A nanobody against 4a-hydroxytetrahydrobiopterin dehydratase from Paracoccus

Target sequence: MTTPDQPGGLLSEAQVQARLDGLDGWGPSADGKAIARRFNVKGYARAVELANLAAWLGNQLNHHADIRFGWGYCEVSFTSHDAGGLTERDLDGARRLNRVLAEAGTRDA

Starting nanobody sequence: QVQLVESGGGLVQVGGSLRLSCVVSGSSFSFSVIGWYRQAPGKRREMVADILGASFIAYAGSVKGRFTISRDNAKKTSYLQMNNVKPEDTGVYYCRLLGLGIYWGQGTQVTVSS

Computed backbone of the complex, before any changes:
């Protein structure tokens, strides 16, 4: 028996976990309604650059992350407010951000 | 100091090809969105193409299928290959970098003649 899709594209907890298994650095929020990754970077300028990159990506995908950054870090969080939780768009955003940063040769700081 | 230097502009006949280059210095090129924008006389500057990383590319509808953006991170250079050019492609082409902030080159003129 297959589990039917949830209304509005909402992913079940099991579906989210399955996608996260292949998605380095991303984890669910405490309430399970978002996924986030905290990037450790050198200084403030690199955090701002990463924030700008993530924001640009969100505009291209028409799906925007919440972005919080400070000295030495940038945290990117995806959720689908219209669905009240996580959808494939959140996972796609995270996957694409990981891909872009791997292509750029990003190192953990 | 971030600097962007475009080259490769000039006169090109309708249906012809031209390749623009943008060399970037003073910035972390690999983490940046780099793109090409253009401005025709009397019009606003418009996006032509943007690239992030090796594989996330966006084109304006008017150039899709005709223009190709690419980047070479080792040379800190972006290229815009313009094929099958049309009169409406005439304008000043600017390289843009989104990194710590938004930075622009001085522009290179492309003129499409019949």

The site was a helical surface of the target, where Leu53, Trp56, Leu57 and Val100 formed a hydrophobic patch bordered by polar residues such as Asn52 and Glu103. The nanobody approached it with all three complementarity-determining regions (CDRs). All structures and effects on binding described here were computed, and none was tested experimentally. Numbering runs sequentially along each chain, not by an antibody scheme. Every mutation was made in the nanobody, and each design was compared with the baseline, the best design up to that point.

The first design, p.Leu100Phe in CDR3, ranked better and became the baseline. Like leucine, phenylalanine packed against target Ala45 and Val48, and the backbone hydrogen bond to target Asn52 remained. The broader ring may have covered these small nonpolar side chains more fully.

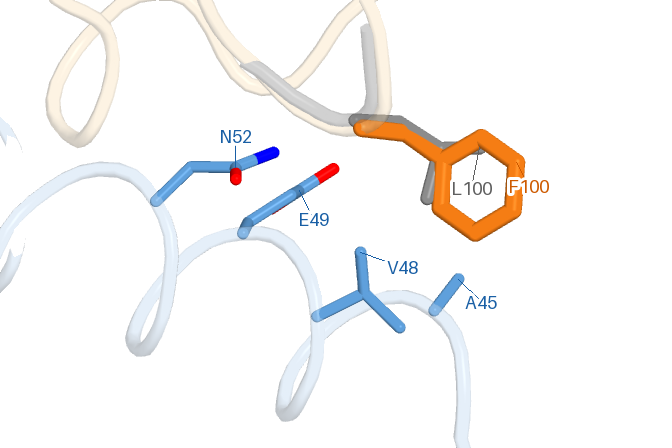
The p.Leu100Phe mutation beside target Ala45, Val48, Glu49 and Asn52, with the old side chain gray, the new one orange and target residues blue. These views use one predicted model apiece and draw its polar contacts as dashes; a bond that most other predictions lack is treated as absent in the text.

Combining p.Ala54Asp with p.Phe100Trp made predicted binding much weaker. In CDR2, aspartate kept the backbone hydrogen bond to target Glu103 but placed a negative charge beside that carboxylate. Tryptophan extended its packing to target Glu49 while losing the backbone bond to Asn52. Either repulsion or excess bulk could have been responsible.

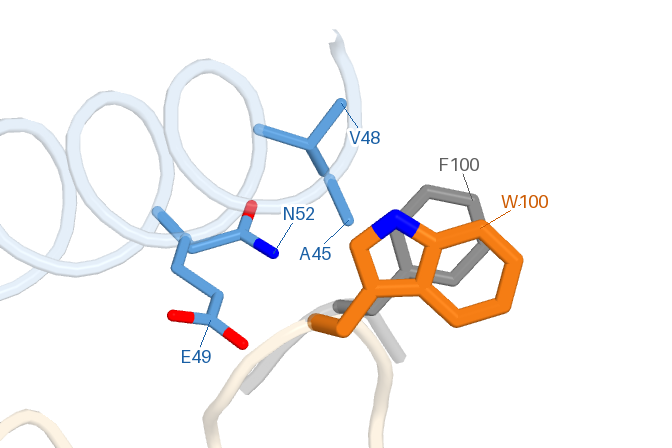
The p.Phe100Trp mutation with target Ala45, Val48, Glu49 and Asn52.

The pair p.Ala54Thr and p.Ala58Asn was predicted to be neutral, leaving the baseline in place. Threonine added a hydrogen bond to target Glu103, and asparagine formed one with target Gln60, which alanine had only grazed. However, nanobody Ser55 lost its bond to Glu103 and nanobody Asp50 its packing on target Trp56, so gains and losses may have canceled.

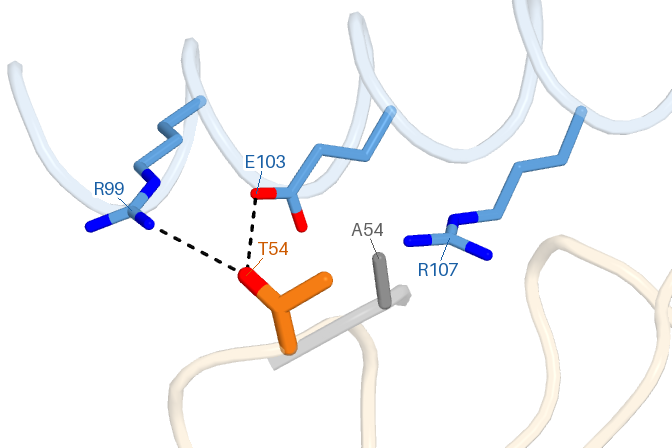
The p.Ala54Thr mutation with target Arg99, Glu103 and Arg107.

A single CDR3 mutation, p.Leu98Thr, was far inferior by the score. Leucine had rested against target Asn52 and Trp56; with threonine, the complex could not be modeled reliably. A shorter, more polar side chain probably left the indole of Trp56 poorly covered.

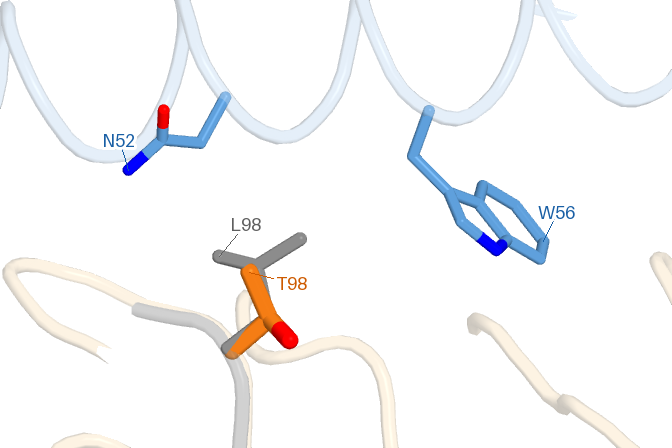
The p.Leu98Thr mutation with target Asn52 and Trp56.

In CDR1, p.Val33Phe was computed to be strongly unfavorable. Valine had also packed on target Trp56, and the variant yielded no dependable binding arrangement. The likely explanation was that a phenyl ring did not fit the space valine had filled.

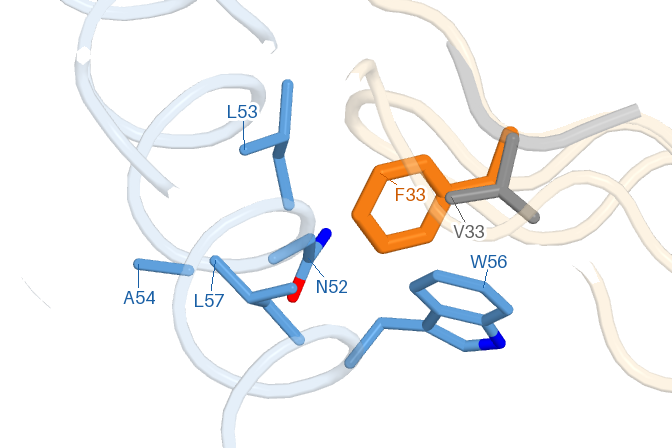
The p.Val33Phe variant laid onto the earlier design's pose, with target Asn52, Leu53, Trp56 and Leu57.

With p.Ser30Asn and p.Ala54Tyr, predicted binding was stronger, and both entered the baseline. Asparagine preserved serine's packing on target Ala104 and added a hydrogen bond to that residue's backbone, plausibly through its longer reach. Tyrosine retained the backbone bond to target Glu103, though not alanine's packing. The new bond offered a possible explanation, but neither mutation was tested alone.

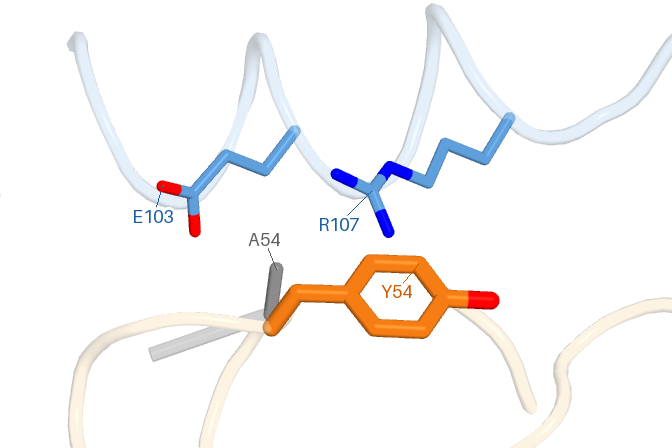
The p.Ala54Tyr mutation with target Glu103 and Arg107.

The CDR2 mutations p.Tyr54Lys and p.Phe56Met were together superior by the score and were carried forward. Lysine kept the backbone bond and restored packing on target Glu103, whose charge it complemented, although no salt bridge was evident. Methionine still touched target Trp56, Leu57 and Gln60 but gave up phenylalanine's contacts with Leu61, Arg96 and Val100. Charge complementarity, a more adaptable side chain, or both may have outweighed the smaller footprint.

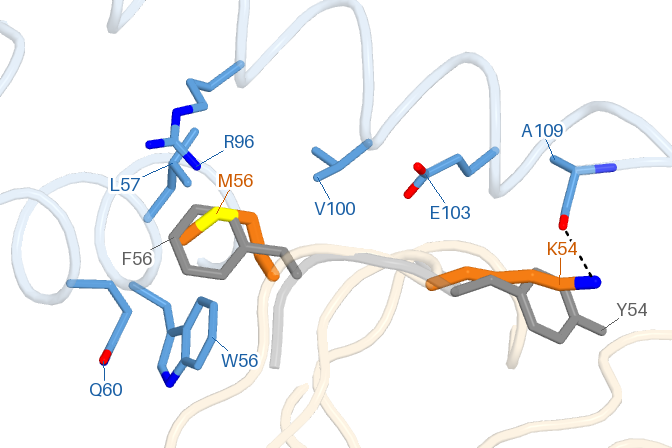
The p.Phe56Met and p.Tyr54Lys mutations with target Trp56, Leu57, Gln60, Arg96, Val100 and Glu103.

The design carrying p.Leu52Tyr ranked far worse. Tyrosine kept leucine's contacts with target Leu53, Trp56 and Val100 and reached Ala104, while nanobody Asp50 gained a hydrogen bond to Trp56. Yet nanobody Asn30 lost its hold on Ala104, and nanobody Lys54 no longer packed on target Glu103. The larger ring appeared to displace its neighbors.

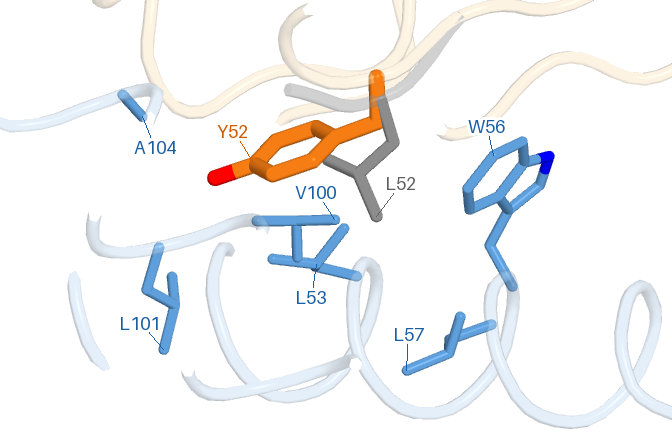
The p.Leu52Tyr mutation with target Leu53, Trp56, Val100 and Ala104.

Predicted binding was essentially unchanged by p.Leu98Phe, which was not adopted. Phenylalanine packed on target Asn52 and Trp56 as leucine had. Considered alongside threonine, it suggested that this position needed a substantial hydrophobic group, whether aliphatic or aromatic.

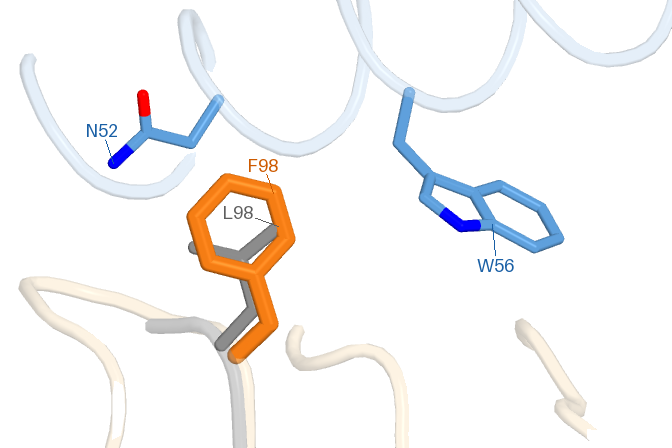
The p.Leu98Phe mutation with target Asn52 and Trp56.

Together, p.Gly53Asp and p.Phe100Thr were predicted to be highly deleterious. Glycine had only brushed target Val100 and Glu103, whereas aspartate brought a like charge close to the glutamate. Threonine kept contact with target Ala45 but exchanged Val48 for Glu49. Nanobody Asn30 and Lys54 also lost their hydrogen bonds to the target. Repulsion and reduced nonpolar cover were both plausible causes.

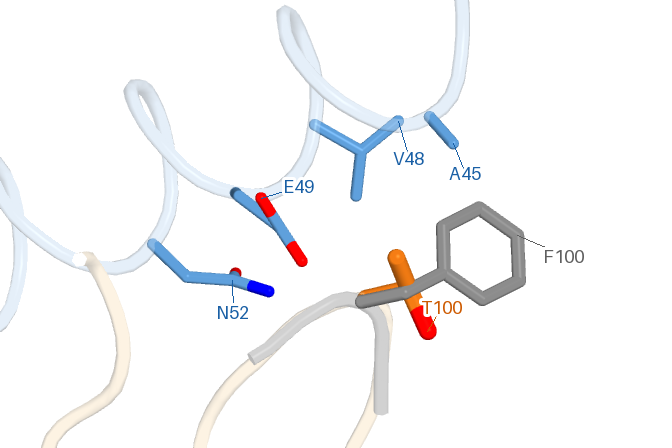
The p.Phe100Thr mutation with target Ala45, Val48, Glu49 and Asn52.

When p.Met56Tyr accompanied p.Leu98Phe, the design was markedly inferior by the score. Phenylalanine again preserved leucine's contacts and had been neutral alone, which pointed to tyrosine or to the combination. Tyrosine lost target Gln60 but gained packing on Leu61, Arg96 and Val100, along with a hydrogen bond to Arg96. These richer contacts did not explain the decline.

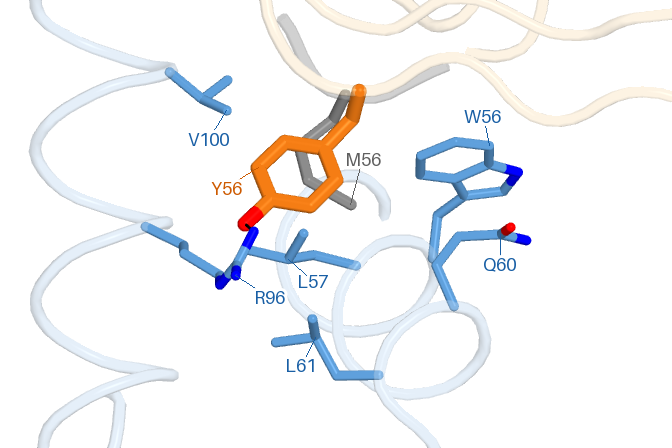
The p.Met56Tyr mutation with target Trp56, Leu57, Gln60, Leu61, Arg96 and Val100.

A design with p.Ser28Thr and p.Asp50Glu ranked about level with the baseline and was set aside. Where serine had scarcely met the target, threonine packed on Arg46 and hydrogen-bonded to Glu49. The longer glutamate added a hydrogen bond to target Trp56, and nanobody Phe31 gained contact with target Thr106. The new polar bonds may have done little more than replace bonds to water.

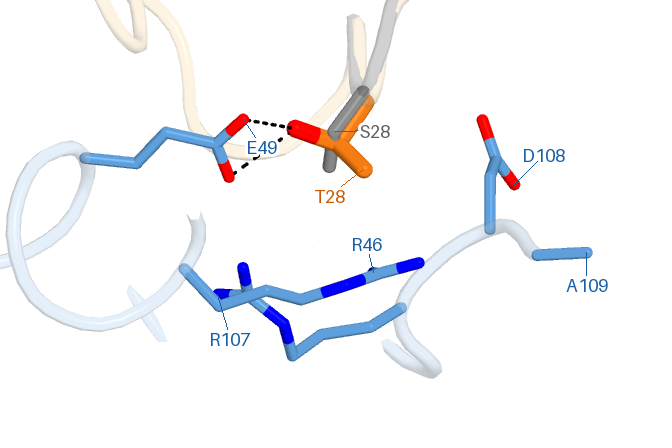
The p.Ser28Thr mutation with target Arg46 and Glu49.

The combination of p.Ser55Gly and p.Leu98Arg was computed to be very unfavorable, and no credible complex emerged. Glycine removed a hydroxyl from a residue that had hydrogen-bonded to target Arg99 and Glu103. Arginine introduced a charge where leucine had packed on target Asn52 and Trp56. Either could have destabilized the interface.

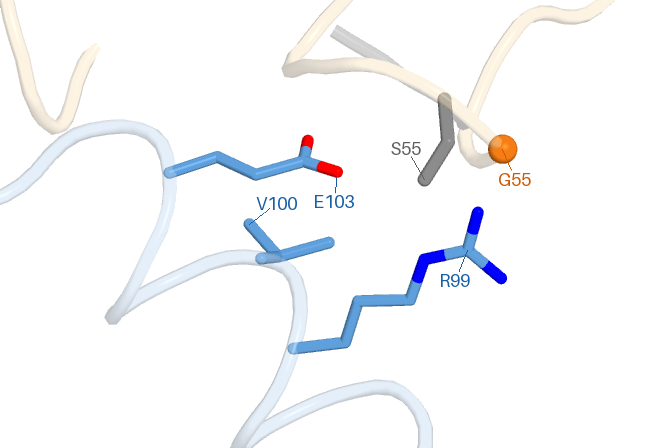
The p.Ser55Gly mutation with target Arg99, Val100 and Glu103.

Introducing p.Ser28Gln and p.Lys54His was predicted to be neutral, and the baseline stood. Glutamine packed on target Arg46 and Glu49, which serine had hardly reached. Histidine reproduced lysine's packing and backbone bond with target Glu103, suggesting that a full positive charge was not essential there.

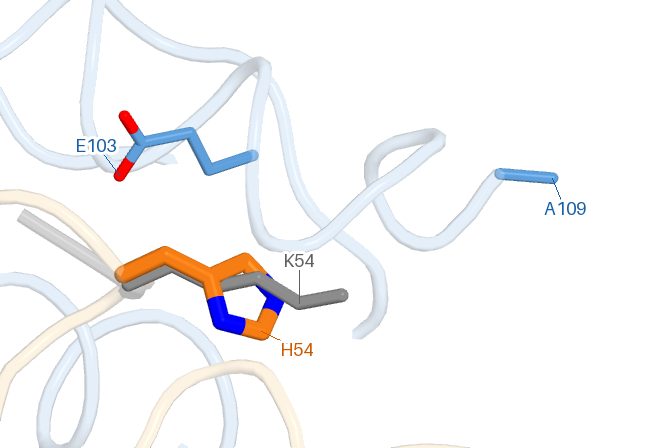
The p.Lys54His mutation with target Glu103 and Ala109.

Predicted binding was far weaker with p.Gly53Leu and p.Lys54Ser, and the placement of the nanobody became uncertain. Leucine added bulk where glycine had lain beside target Val100 and Glu103, while serine shortened the side chain that had packed on Glu103. Because position 54 had accommodated varied residues, crowding at 53 seemed the likelier cause, though it was not isolated.

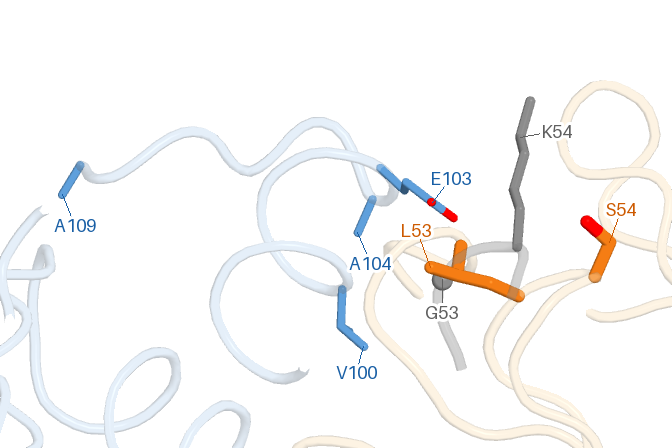
The p.Gly53Leu and p.Lys54Ser mutations with target Val100, Glu103 and Ala104.

The design bearing p.Leu52Pro and p.Gly99Tyr ranked much worse and gave no trustworthy pose. Proline replaced the leucine lying on target Leu53, Trp56 and Val100 and would have constrained the backbone. Tyrosine replaced a glycine whose backbone had bonded to target Asn52. Either mutation might have distorted its loop.

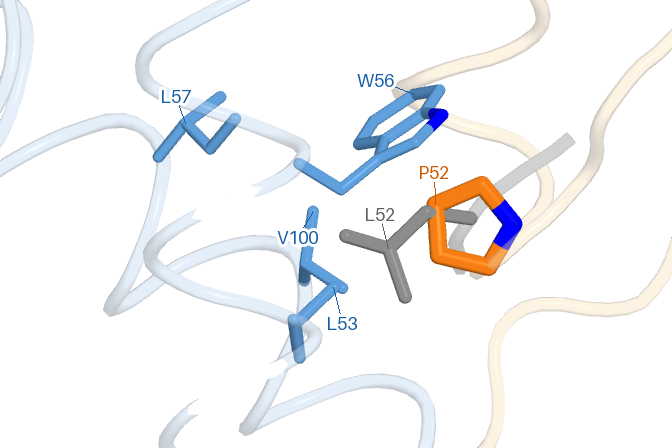
The p.Leu52Pro mutation with target Leu53, Trp56, Leu57 and Val100.

The best design overall carried p.Ser30Asn, p.Ala54Lys, p.Phe56Met and p.Leu100Phe. It ranked far better than the starting nanobody, and its interface was predicted with confidence.

Final nanobody sequence: QVQLVESGGGLVQVGGSLRLSCVVSGSSFNFSVIGWYRQAPGKRREMVADILGKSMIAYAGSVKGRFTISRDNAKKTSYLQMNNVKPEDTGVYYCRLLGFGIYWGQGTQVTVSS

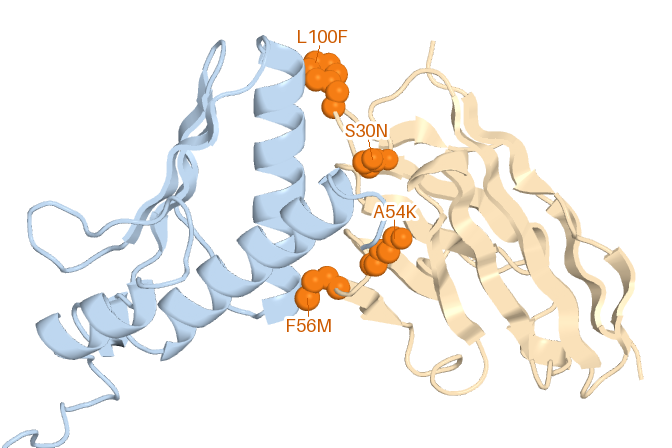
The final complex, with the target pale blue, the nanobody pale orange and side chains that differ from the start shown as orange spheres.

The predictions favored closely fitted hydrophobic side chains around target Trp56 and its neighbors: nanobody Val33, Leu52, Met56, and leucine or phenylalanine at 98. Nanobody Phe100 suited target Ala45 and Val48, while nanobody Phe31 covered target Leu101 and Ala104. Around this core, the preferred designs had hydrogen bonds from nanobody Asn30 to target Ala104, from Ser55 to target Arg99 and Glu103, and from the backbones of nanobody residues 54 and 99 to target Glu103 and Asn52, respectively. Lysine or histidine served at 54, with glycine retained at 53 and 99.

The predictions argued against aromatic bulk at nanobody positions 33 and 52 and a small polar residue at 98. Less certainly, since these mutations came in pairs, they disfavored acidic residues near target Glu103 and, in the nanobody, bulk at 53 or 99, proline at 52, tyrosine at 56, arginine at 98, and tryptophan or threonine at 100. Additional contacts alone were no guarantee of stronger predicted binding.